# An antibody Fv against a YCII-related protein

Let us start with the surface our binder covered: several short helices, a loop carrying an aspartate, and a neighbouring hydrophobic patch. It belonged to a YCII-related domain-containing protein from Nocardioidaceae.

Target: MALVAVVYAYNDLPDVRAEHLDAHRGFLGSQDTLVLSGPTSDGSALLVFEGEIATVEAILDDDPFLAAGLIKERRIFEWTPVLGSWKSQLGL

Starting Fv: VH: EVQLVQSGAEVKKPGASVKVSCKASGYNLTFLNIHWVRQAPGQGLEWIGGIVMKRGSPIYRRKFQGRVTMTADTSTSTVYMELSSLRSEDTAVYYCARYDFNRLDYWGQGTLVTVSS VL: DVQVTQSPSSLSASVGDRVTITCRSSQSGGPEIQKGLVSWYLHKPGKAPQLLIYEASNRASGVPDRFSGSGSGTDFTLTISSLQPEDFATYYCMQKFLSPSTFGQGTKVEIK

The two are predicted to dock like this:
């Protein structure tokens, strides 16, 4: 099972974010391979997908937040969970 | 809101193929993800697969791998499911439905496919 | 693929009865994550299925309050607190976990 972690850092554009939030949620909701998504306390977002980096990168190129200029940096990693109380429950 | 309208009933012979269409209308169609579910007589619901309109990258249940092809036409907001090498056990009502965050919230009216000699 | 088993396969009940249907999966995303991966559907012959509950416990738009969902881990339930005439139907849960969506086998609720 391969997982891909994505961290979005946003430009400080709150009106742009509000304008595109519904489209962004619709985009994410349509992705069969999205495992988890949510904001972080520093205003970033963490997303986790099943699959490979190249595939997730292609998917995220269609994110309305990217086209709107909201994404300052998009960091994408292959992620291998090794330890944690949830690892066995997630079947990883 | 999304509305899904499917093509009409089909009668096919064993060994033939059938192609069922699902046309979407409404709002927020850019990222439409359509899943296909069937129900054979006397059976429960069976998930077949799905396709995201824009990407055209389908996923299929392993049972149907090699016999099912899903495609999308973004210009008409229509997805297609083609099932080949039909058998009598493929007789079923085929539904398309919109996938949104692990739920199927809008459903087409269903398309009866009958496979008989 | 995850395997999803409903219980019971059928039941007979009267209008006004409390009905409980269970849904068990062979795999789980854990106590809390799996809640986001469970939905319930109502299906009557000749009609399209209808979403009732999503994320284990949230009612879909227009679904009456008598329908509720609960559960965690591998075990989830749908409850109809006071069965109405229009509720005689077959009910399905759908789950996934890092794999394609899978329906339970269905629970037929019949009039006694």
């Amino acid at each position: 099972m391969a997982l891909v972690a994505v961290v979005y850092a946003y430009n400080d554009l709150p009106d742009v974010r509000a304008e595109h939030l519904d489209a962004h949620r619709g985009f994410l909701g349509s992705q069969d391979t999205l495992v988890l998504s949510g904001p972080t306390s520093d205003g970033s977002a963490l997303l986790v997908f099943e699959g490979e980096i190249a595939t997730v990168e292609a998917i995220l190129d269609d994110d309305p937040f990217l086209a709107a200029g909201l994404i300052k940096e998009r960091r994408i990693f292959e992620w291998t969970p090794v330890l944690g109380s949830w690892k066995s429950q997630l079947g990883l | 809101e999304v509305q899904l309208v499917q093509s009409g009933a089909e009668v096919k012979k064993p060994g033939a193929s059938v192609k069922v269409s699902c046309k979407a209308s409404g709002y927020n169609l850019t990222f439409l993800n359509i899943h296909w579910v069937r129900q054979a007589p006397g059976q429960g619901l069976e998930w077949i697969g799905g396709i995201v309109m824009k990407r055209g990258s389908p996923i299929y249940r392993r049972k149907f791998q090699g016999r099912v092809t899903m495609t999308a036409d973004t210009s008409t907001s229509t997805v297609y499911m083609e099932l080949s090498s039909l058998r009598s056990e493929d007789t079923a009502v085929y539904y398309c439905a919109r996938y949104d965050f692990n739920r199927l919230d809008y459903w087409g009216q269903g398309t009866l496919v009958t496979v008989s000699s | 693929d995850v395997q999803v088993t409903q219980s019971p396969s059928s039941l007979s009940a009267s209008v006004g009865d409390r009905v409980t249907i269970t849904c068990r999966s062979s795999q789980s995303g854990g106590p809390e994550i799996q809640k986001g991966l469970v939905s319930w559907y109502l299906h009557k012959p000749g009609k399209a299925p209808q979403l009732l509950i999503y994320e284990a416990s949230n009612r879909a738009s227009g679904v009456p309050d008598r329908f509720s969902g609960s559960g965690s881990g591998t075990d989830f339930t749908l409850t109809i607190s006071s069965l109405q005439p229009e509720d005689f139907a077959t009910y399905y849960c759908m789950q996934k976990f890092l794999s394609p969506s899978t329906f339970g086998q269905g629970t037929k609720v019949e009039i006694k």

Every structure and binding outcome here was predicted by computer, and none was measured. H: and L: mark the binder's heavy and light chains, target residues go unprefixed, and numbering runs sequentially along each chain.

At the outset, H:Asn33, H:His35 and L:Lys96 all hydrogen-bonded to Asp32. The heavy chain also reached the helices around Gly29 and Asp62, while the light chain covered Val35, Trp86 and Leu90.

## 1. H:Y99H and H:F101Q

In CDR-H3, H:Tyr99 rested on Ser30 and Asp32, while H:Phe101 lay against Arg25, Leu28 and Gly29. Incorporating both mutations was predicted to reduce affinity sharply. No reliable pose emerged; perhaps the smaller, more polar pair covered this central surface poorly.

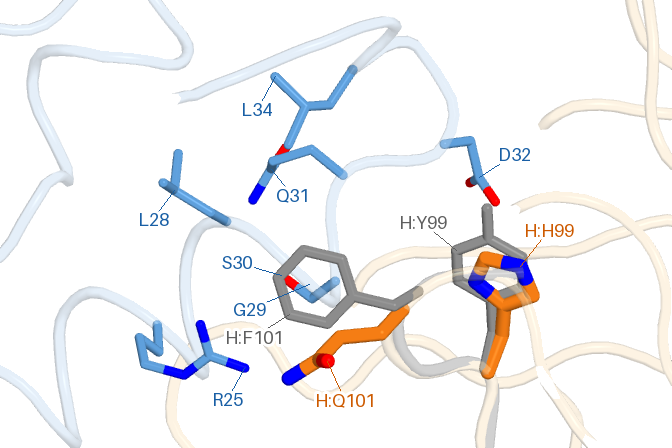
H:Y99H and H:F101Q overlaid on the earlier pose, old side chains gray and new ones orange, with target residues including Gly29 and Asp32 in blue. These views use one predicted model apiece and draw its polar contacts as dashes; some don't hold up in repeat predictions, and the text doesn't count them.

## 2. H:K54G and L:G29L

H:Lys54 in CDR-H2 formed a salt bridge with Asp62, and L:Gly29 in CDR-L1 grazed Gln89 and Leu90. Carrying these mutations, the binder was predicted to be weaker than the running best. Its placement was uncertain, but glycine cannot form that bridge, a plausible cost.

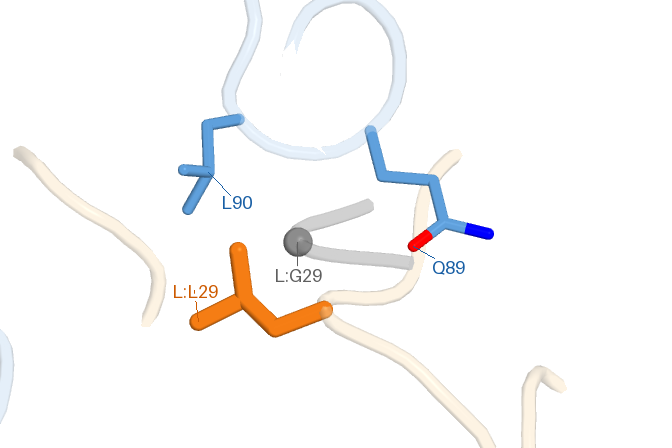
L:G29L beside Gln89 and Leu90.

## 3. H:K54I and L:P31M

Here the lysine facing Asp62 changed along with L:Pro31, which leaned on Gln89 from CDR-L1. With this pair, the modelled grip was far worse. The new contacts were unresolved, though losing both a charge and proline's rigidity could explain the drop.

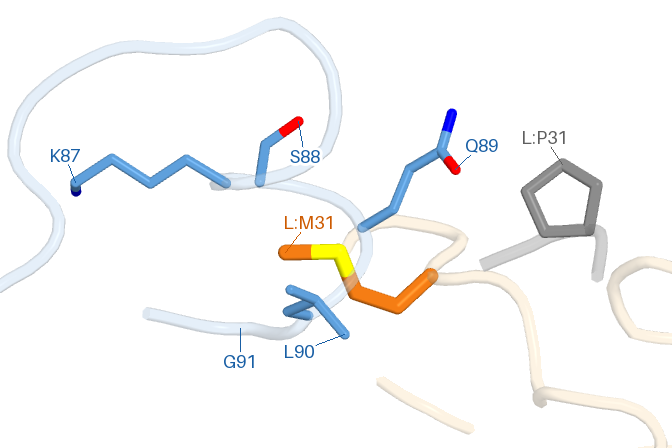
L:P31M overlaid on the earlier pose near Gln89 and Leu90.

## 4. H:F31T and L:P31S

H:Phe31 in CDR-H1 sat against Phe27 and Pro64, and L:Pro31 against Gln89. Incorporating two small polar residues was expected to lower affinity greatly. The complex could not be placed confidently. Threonine may have been too small for that nonpolar patch, although the proline went too.

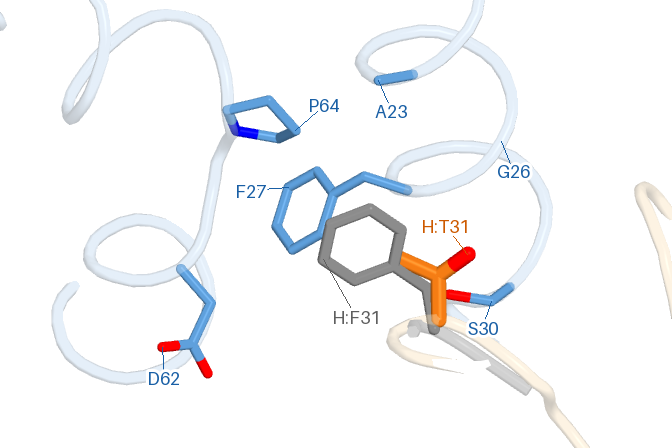
H:F31T overlaid on the earlier pose near Phe27 and Pro64.

## 5. H:R55S and H:D100N

H:Arg55 in CDR-H2 lay along Ala58 and Ile59, hydrogen-bonding to the Ala58 backbone; H:Asp100 in CDR-H3 skimmed Gly29. Carrying both mutations, the binder was computed to be much weaker. There was no dependable structure, but serine plausibly left that helix less covered.

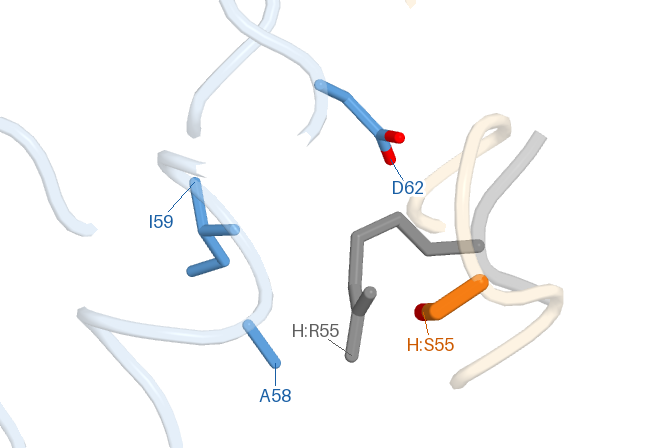
H:R55S overlaid on the earlier pose near Ala58 and Ile59.

## 6. L:P31H and L:I33A

Back in CDR-L1, L:Pro31 touched Gln89, and L:Ile33 touched Trp86 and Leu90. With these mutations, the predicted grip was far poorer, and the pose was unclear. Trimming isoleucine to alanine may have sacrificed hydrophobic contact, while replacing proline may have loosened the loop.

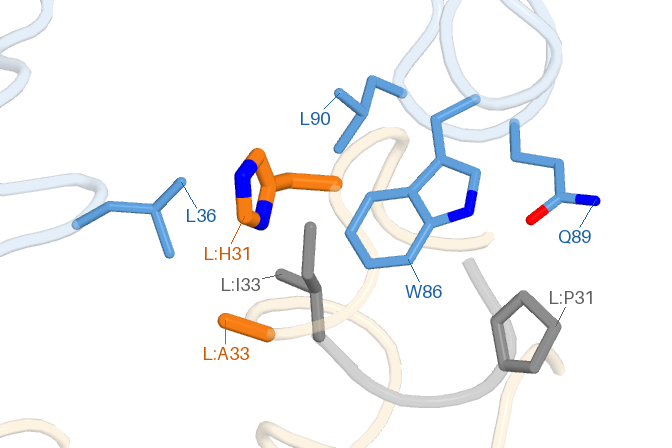
L:P31H and L:I33A overlaid on the earlier pose near Trp86, Gln89 and Leu90.

## 7. H:R55L and L:G29T

This variant replaced the arginine on Ala58 and Ile59, and the glycine near Gln89 and Leu90. Incorporating the pair reduced predicted affinity. Without a trustworthy pose, contacts could not tell us why.

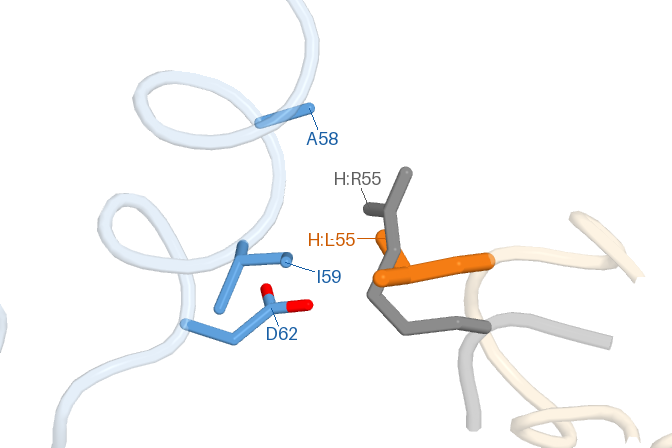
H:R55L beside Ala58, Ile59 and Asp62.

## 8. H:R55P and L:K96L

Both original residues hydrogen-bonded to target backbone: H:Arg55 at Ala58, and L:Lys96, in CDR-L3, at Asp32. Carrying these mutations, the binder was expected to be far weaker. Its position was unresolved, but neither new side chain can donate a hydrogen bond, and proline might have distorted CDR-H2.

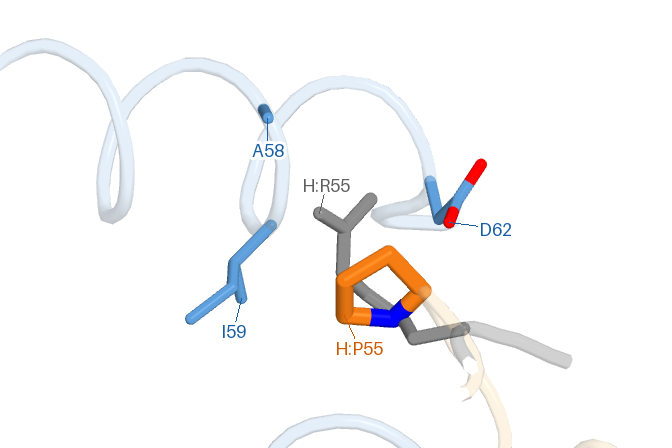
H:R55P overlaid on the earlier pose near Ala58 and Ile59.

## 9. H:F101I and L:G29N

Recall that H:Phe101 covered Arg25, Leu28 and Gly29, whereas L:Gly29 hardly reached the target. With both replaced, the binder gripped worse in the prediction. No clear pose resulted; possibly branched isoleucine fitted over Gly29 less well than a flat ring.

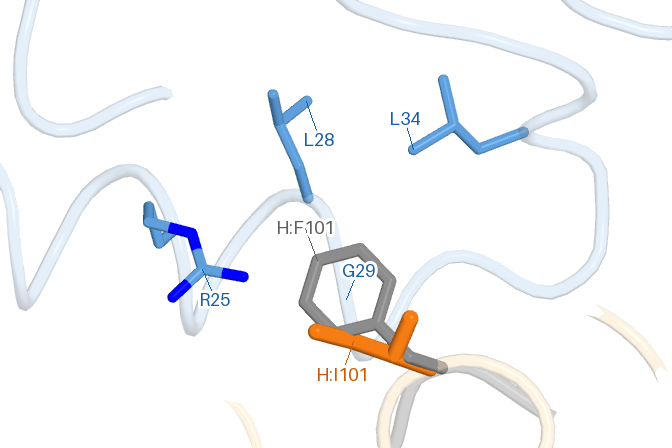
H:F101I beside Arg25, Leu28 and Gly29.

## 10. H:K54D and H:R55I

These neighbours met one helix, lysine at Asp62 and arginine at Ala58 and Ile59. Incorporating both mutations lowered computed affinity, so the start remained the running best. The geometry was uncertain, but an aspartate facing Asp62 would probably be repelled.

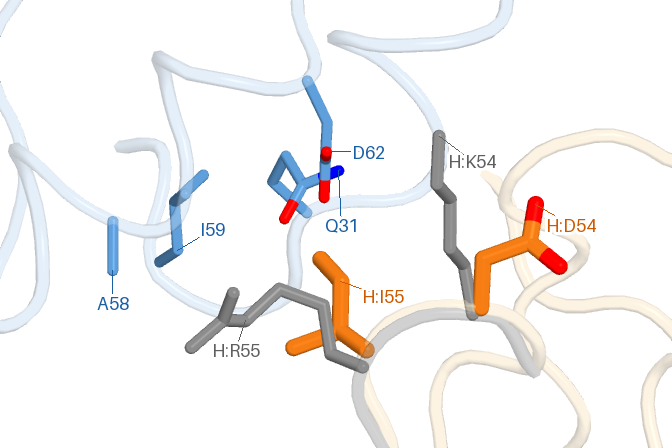
H:K54D and H:R55I overlaid on the earlier pose near Ile59 and Asp62.

## 11. L:G29L and L:G30P

Both glycines brushed Gln89, and L:Gly29 also brushed Leu90. Carrying these mutations, the binder was predicted to be stronger, and it became the running best.

L:Leu29 now nestled against Trp86 and Leu90, and L:Pro30 against Trp86. Elsewhere, L:Phe97 gained contact with Val35, while H:Phe101 left Leu28. Burying the hydrophobic patch under a stiffer loop probably helped. Notice that the same leucine had lost alongside H:K54G, so its partner mutation mattered.

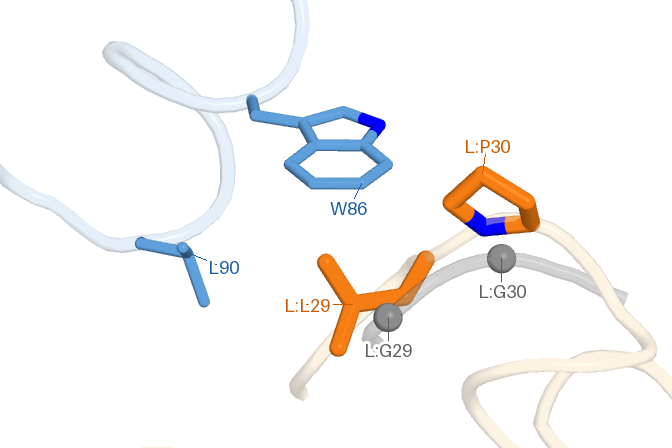
L:G29L and L:G30P beside Trp86 and Leu90, with the old binder overlaid on the new pose.

## 12. H:F31W and H:R55I

In the new running best, H:Phe31 touched Phe27 and Pro64, while H:Arg55 bonded to the Ala58 backbone and formed a salt bridge with Asp62. With both mutated, the modelled grip was worse. Tryptophan preserved the ring's contacts, but isoleucine met only Ile59, perhaps too little here to repay the lost polar bonds.

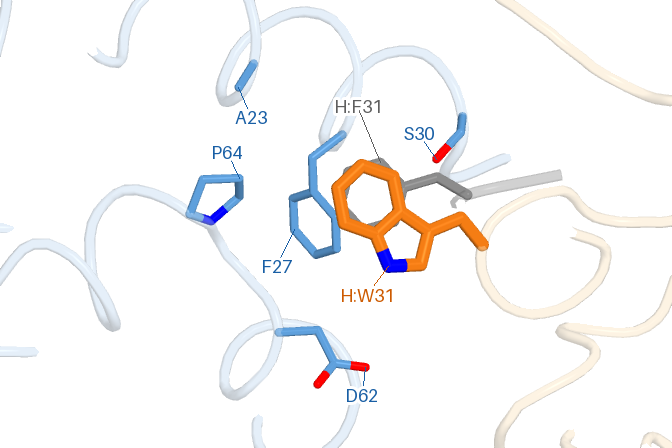
H:F31W beside Phe27, Ser30 and Pro64.

## 13. H:R55L and L:I33L

H:Arg55 engaged Ala58 and Asp62, and L:Ile33 rested on Trp86. Incorporating leucine at both sites was predicted to cut affinity severely. No convincing pose remained. The lost salt bridge or altered branching beside Trp86 could have contributed.

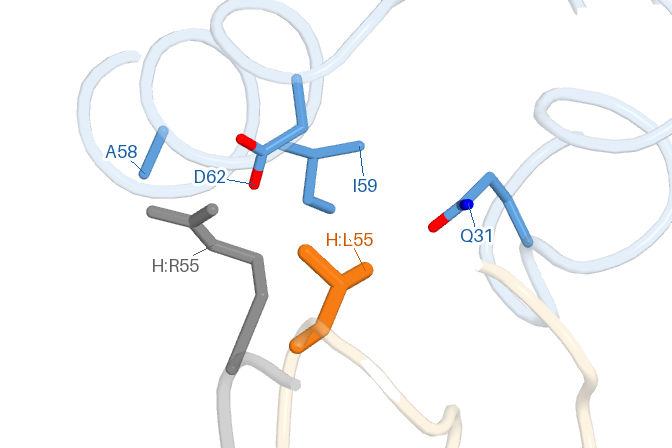
H:R55L beside Ala58, Ile59 and Asp62.

## 14. H:F31Y and H:R55I

Again we had phenylalanine on Phe27 and Pro64, and arginine on Ala58 and Asp62. Carrying these replacements, the binder was expected to be weaker than the running best. Tyrosine kept Phe27 but lost Pro64 and the backbone hydrogen bond to Ser30, while isoleucine met Thr55 instead. Those losses may have outweighed a new hydrogen bond from L:Ser28 to Gln89.

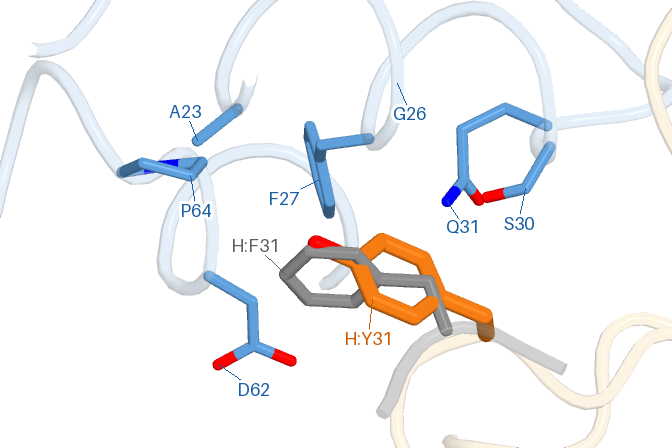
H:F31Y beside Phe27, Ser30 and Pro64.

## 15. H:K54R and H:R55F

Both original side chains formed salt bridges with Asp62. With these mutations, the computed grip was much worse, and no pose was dependable. Keeping a positive charge at H:54 was not enough; the bulkier shapes may have fitted the helix poorly.

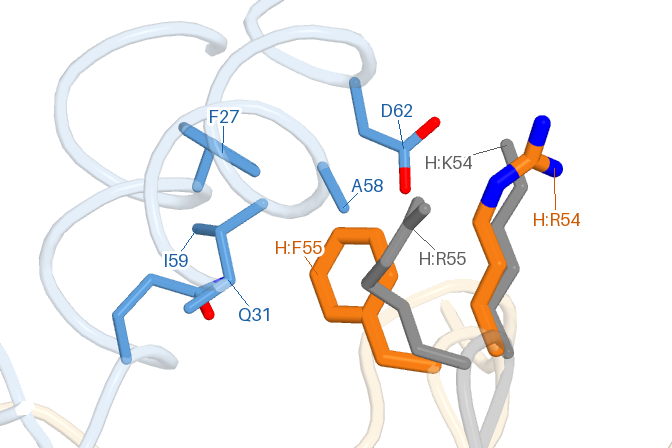
H:K54R and H:R55F overlaid on the earlier pose near Ile59 and Asp62.

## 16. H:V52N and H:R55I

H:Val52 in CDR-H2 lightly touched Ser30 and Gln31, while H:Arg55 held Ala58 and Asp62. Incorporating this pair was predicted to boost affinity greatly, and both mutations were carried forward.

H:Ile55 now covered both Ala58 and Ile59, although H:Asn52 only grazed Gln31 and Ile59. H:Tyr99 gained contact with Gln31, L:Ser28 bonded to Gln89, and H:Asn33 traded its Asp32 hydrogen bond for packing. Because H:R55I had lost with other partners, asparagine may have helped it settle, but the contacts did not fully explain so large a gain.

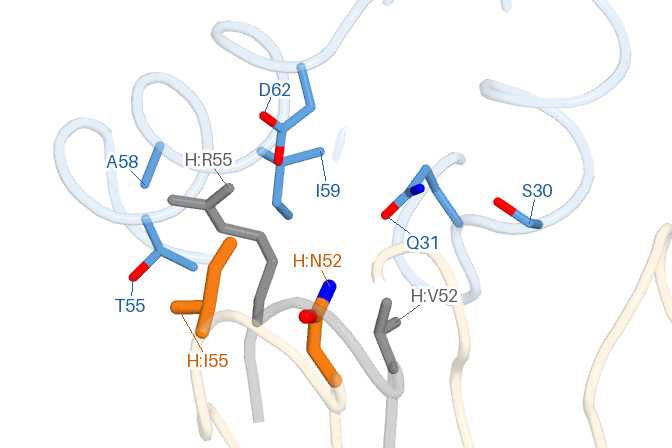
H:V52N and H:R55I beside Gln31, Ala58 and Ile59.

## 17. H:F31W and H:F101H

By now H:Phe31 rested on Phe27, and H:Phe101 on Gly26 and Gly29. With these mutations, the binder was predicted to grip better, and both were kept.

H:Trp31 spanned Gly26, Phe27 and Pro64. H:His101 retained its predecessor's contacts, including a backbone hydrogen bond with Gly29, and added a bond to the Arg25 backbone. Either the broader ring or the polar one could have supplied the gain.

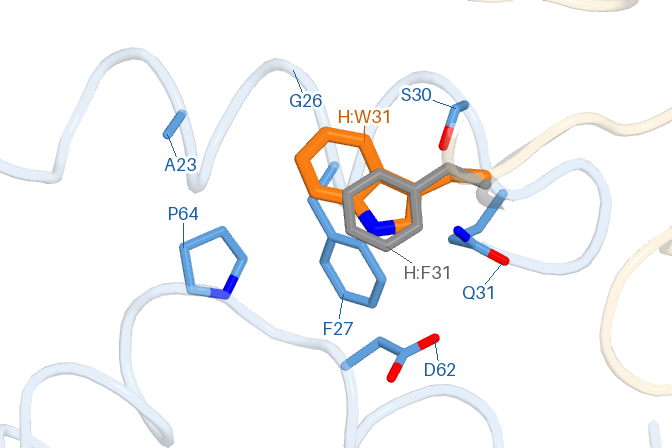
H:F31W beside Gly26, Phe27 and Pro64.

## What the predictions favored

The best design overall was variant 17, predicted to bind far better than the start. It carried H:F31W, H:V52N, H:R55I, H:F101H, L:G29L and L:G30P.

Final Fv: VH: EVQLVQSGAEVKKPGASVKVSCKASGYNLTWLNIHWVRQAPGQGLEWIGGINMKIGSPIYRRKFQGRVTMTADTSTSTVYMELSSLRSEDTAVYYCARYDHNRLDYWGQGTLVTVSS VL: DVQVTQSPSSLSASVGDRVTITCRSSQSLPPEIQKGLVSWYLHKPGKAPQLLIYEASNRASGVPDRFSGSGSGTDFTLTISSLQPEDFATYYCMQKFLSPSTFGQGTKVEIK

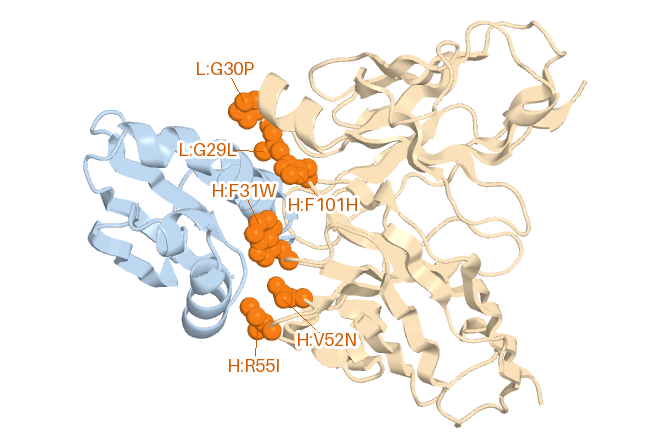
The final complex, with the target pale blue, the binder pale orange and side chains differing from the start as orange spheres.

So what did this target want? Mutations always came in pairs, so preferences at single positions remain inferences. At the centre, the favored designs kept H:Asn33, H:His35, H:Tyr99 and L:Lys96 as polar partners around Ser30 and Asp32. Beside them, the predictions favored flat rings over the helix's glycines: tryptophan at H:31 and histidine at H:101.

Along the other helix, they favored lysine at H:54 facing Asp62, and isoleucine at H:55 on Ala58 and Ile59, the latter only alongside H:Asn52. On the light chain, they favored nonpolar side chains: L:Leu29, L:Pro30 and L:Ile33 around Trp86, with L:Phe97 and L:Leu98 over Val35.

They disfavored pairs that removed the rings at H:31 or H:101, replaced H:Lys54, H:Tyr99 or L:Lys96, or disturbed L:Pro31 or L:Ile33.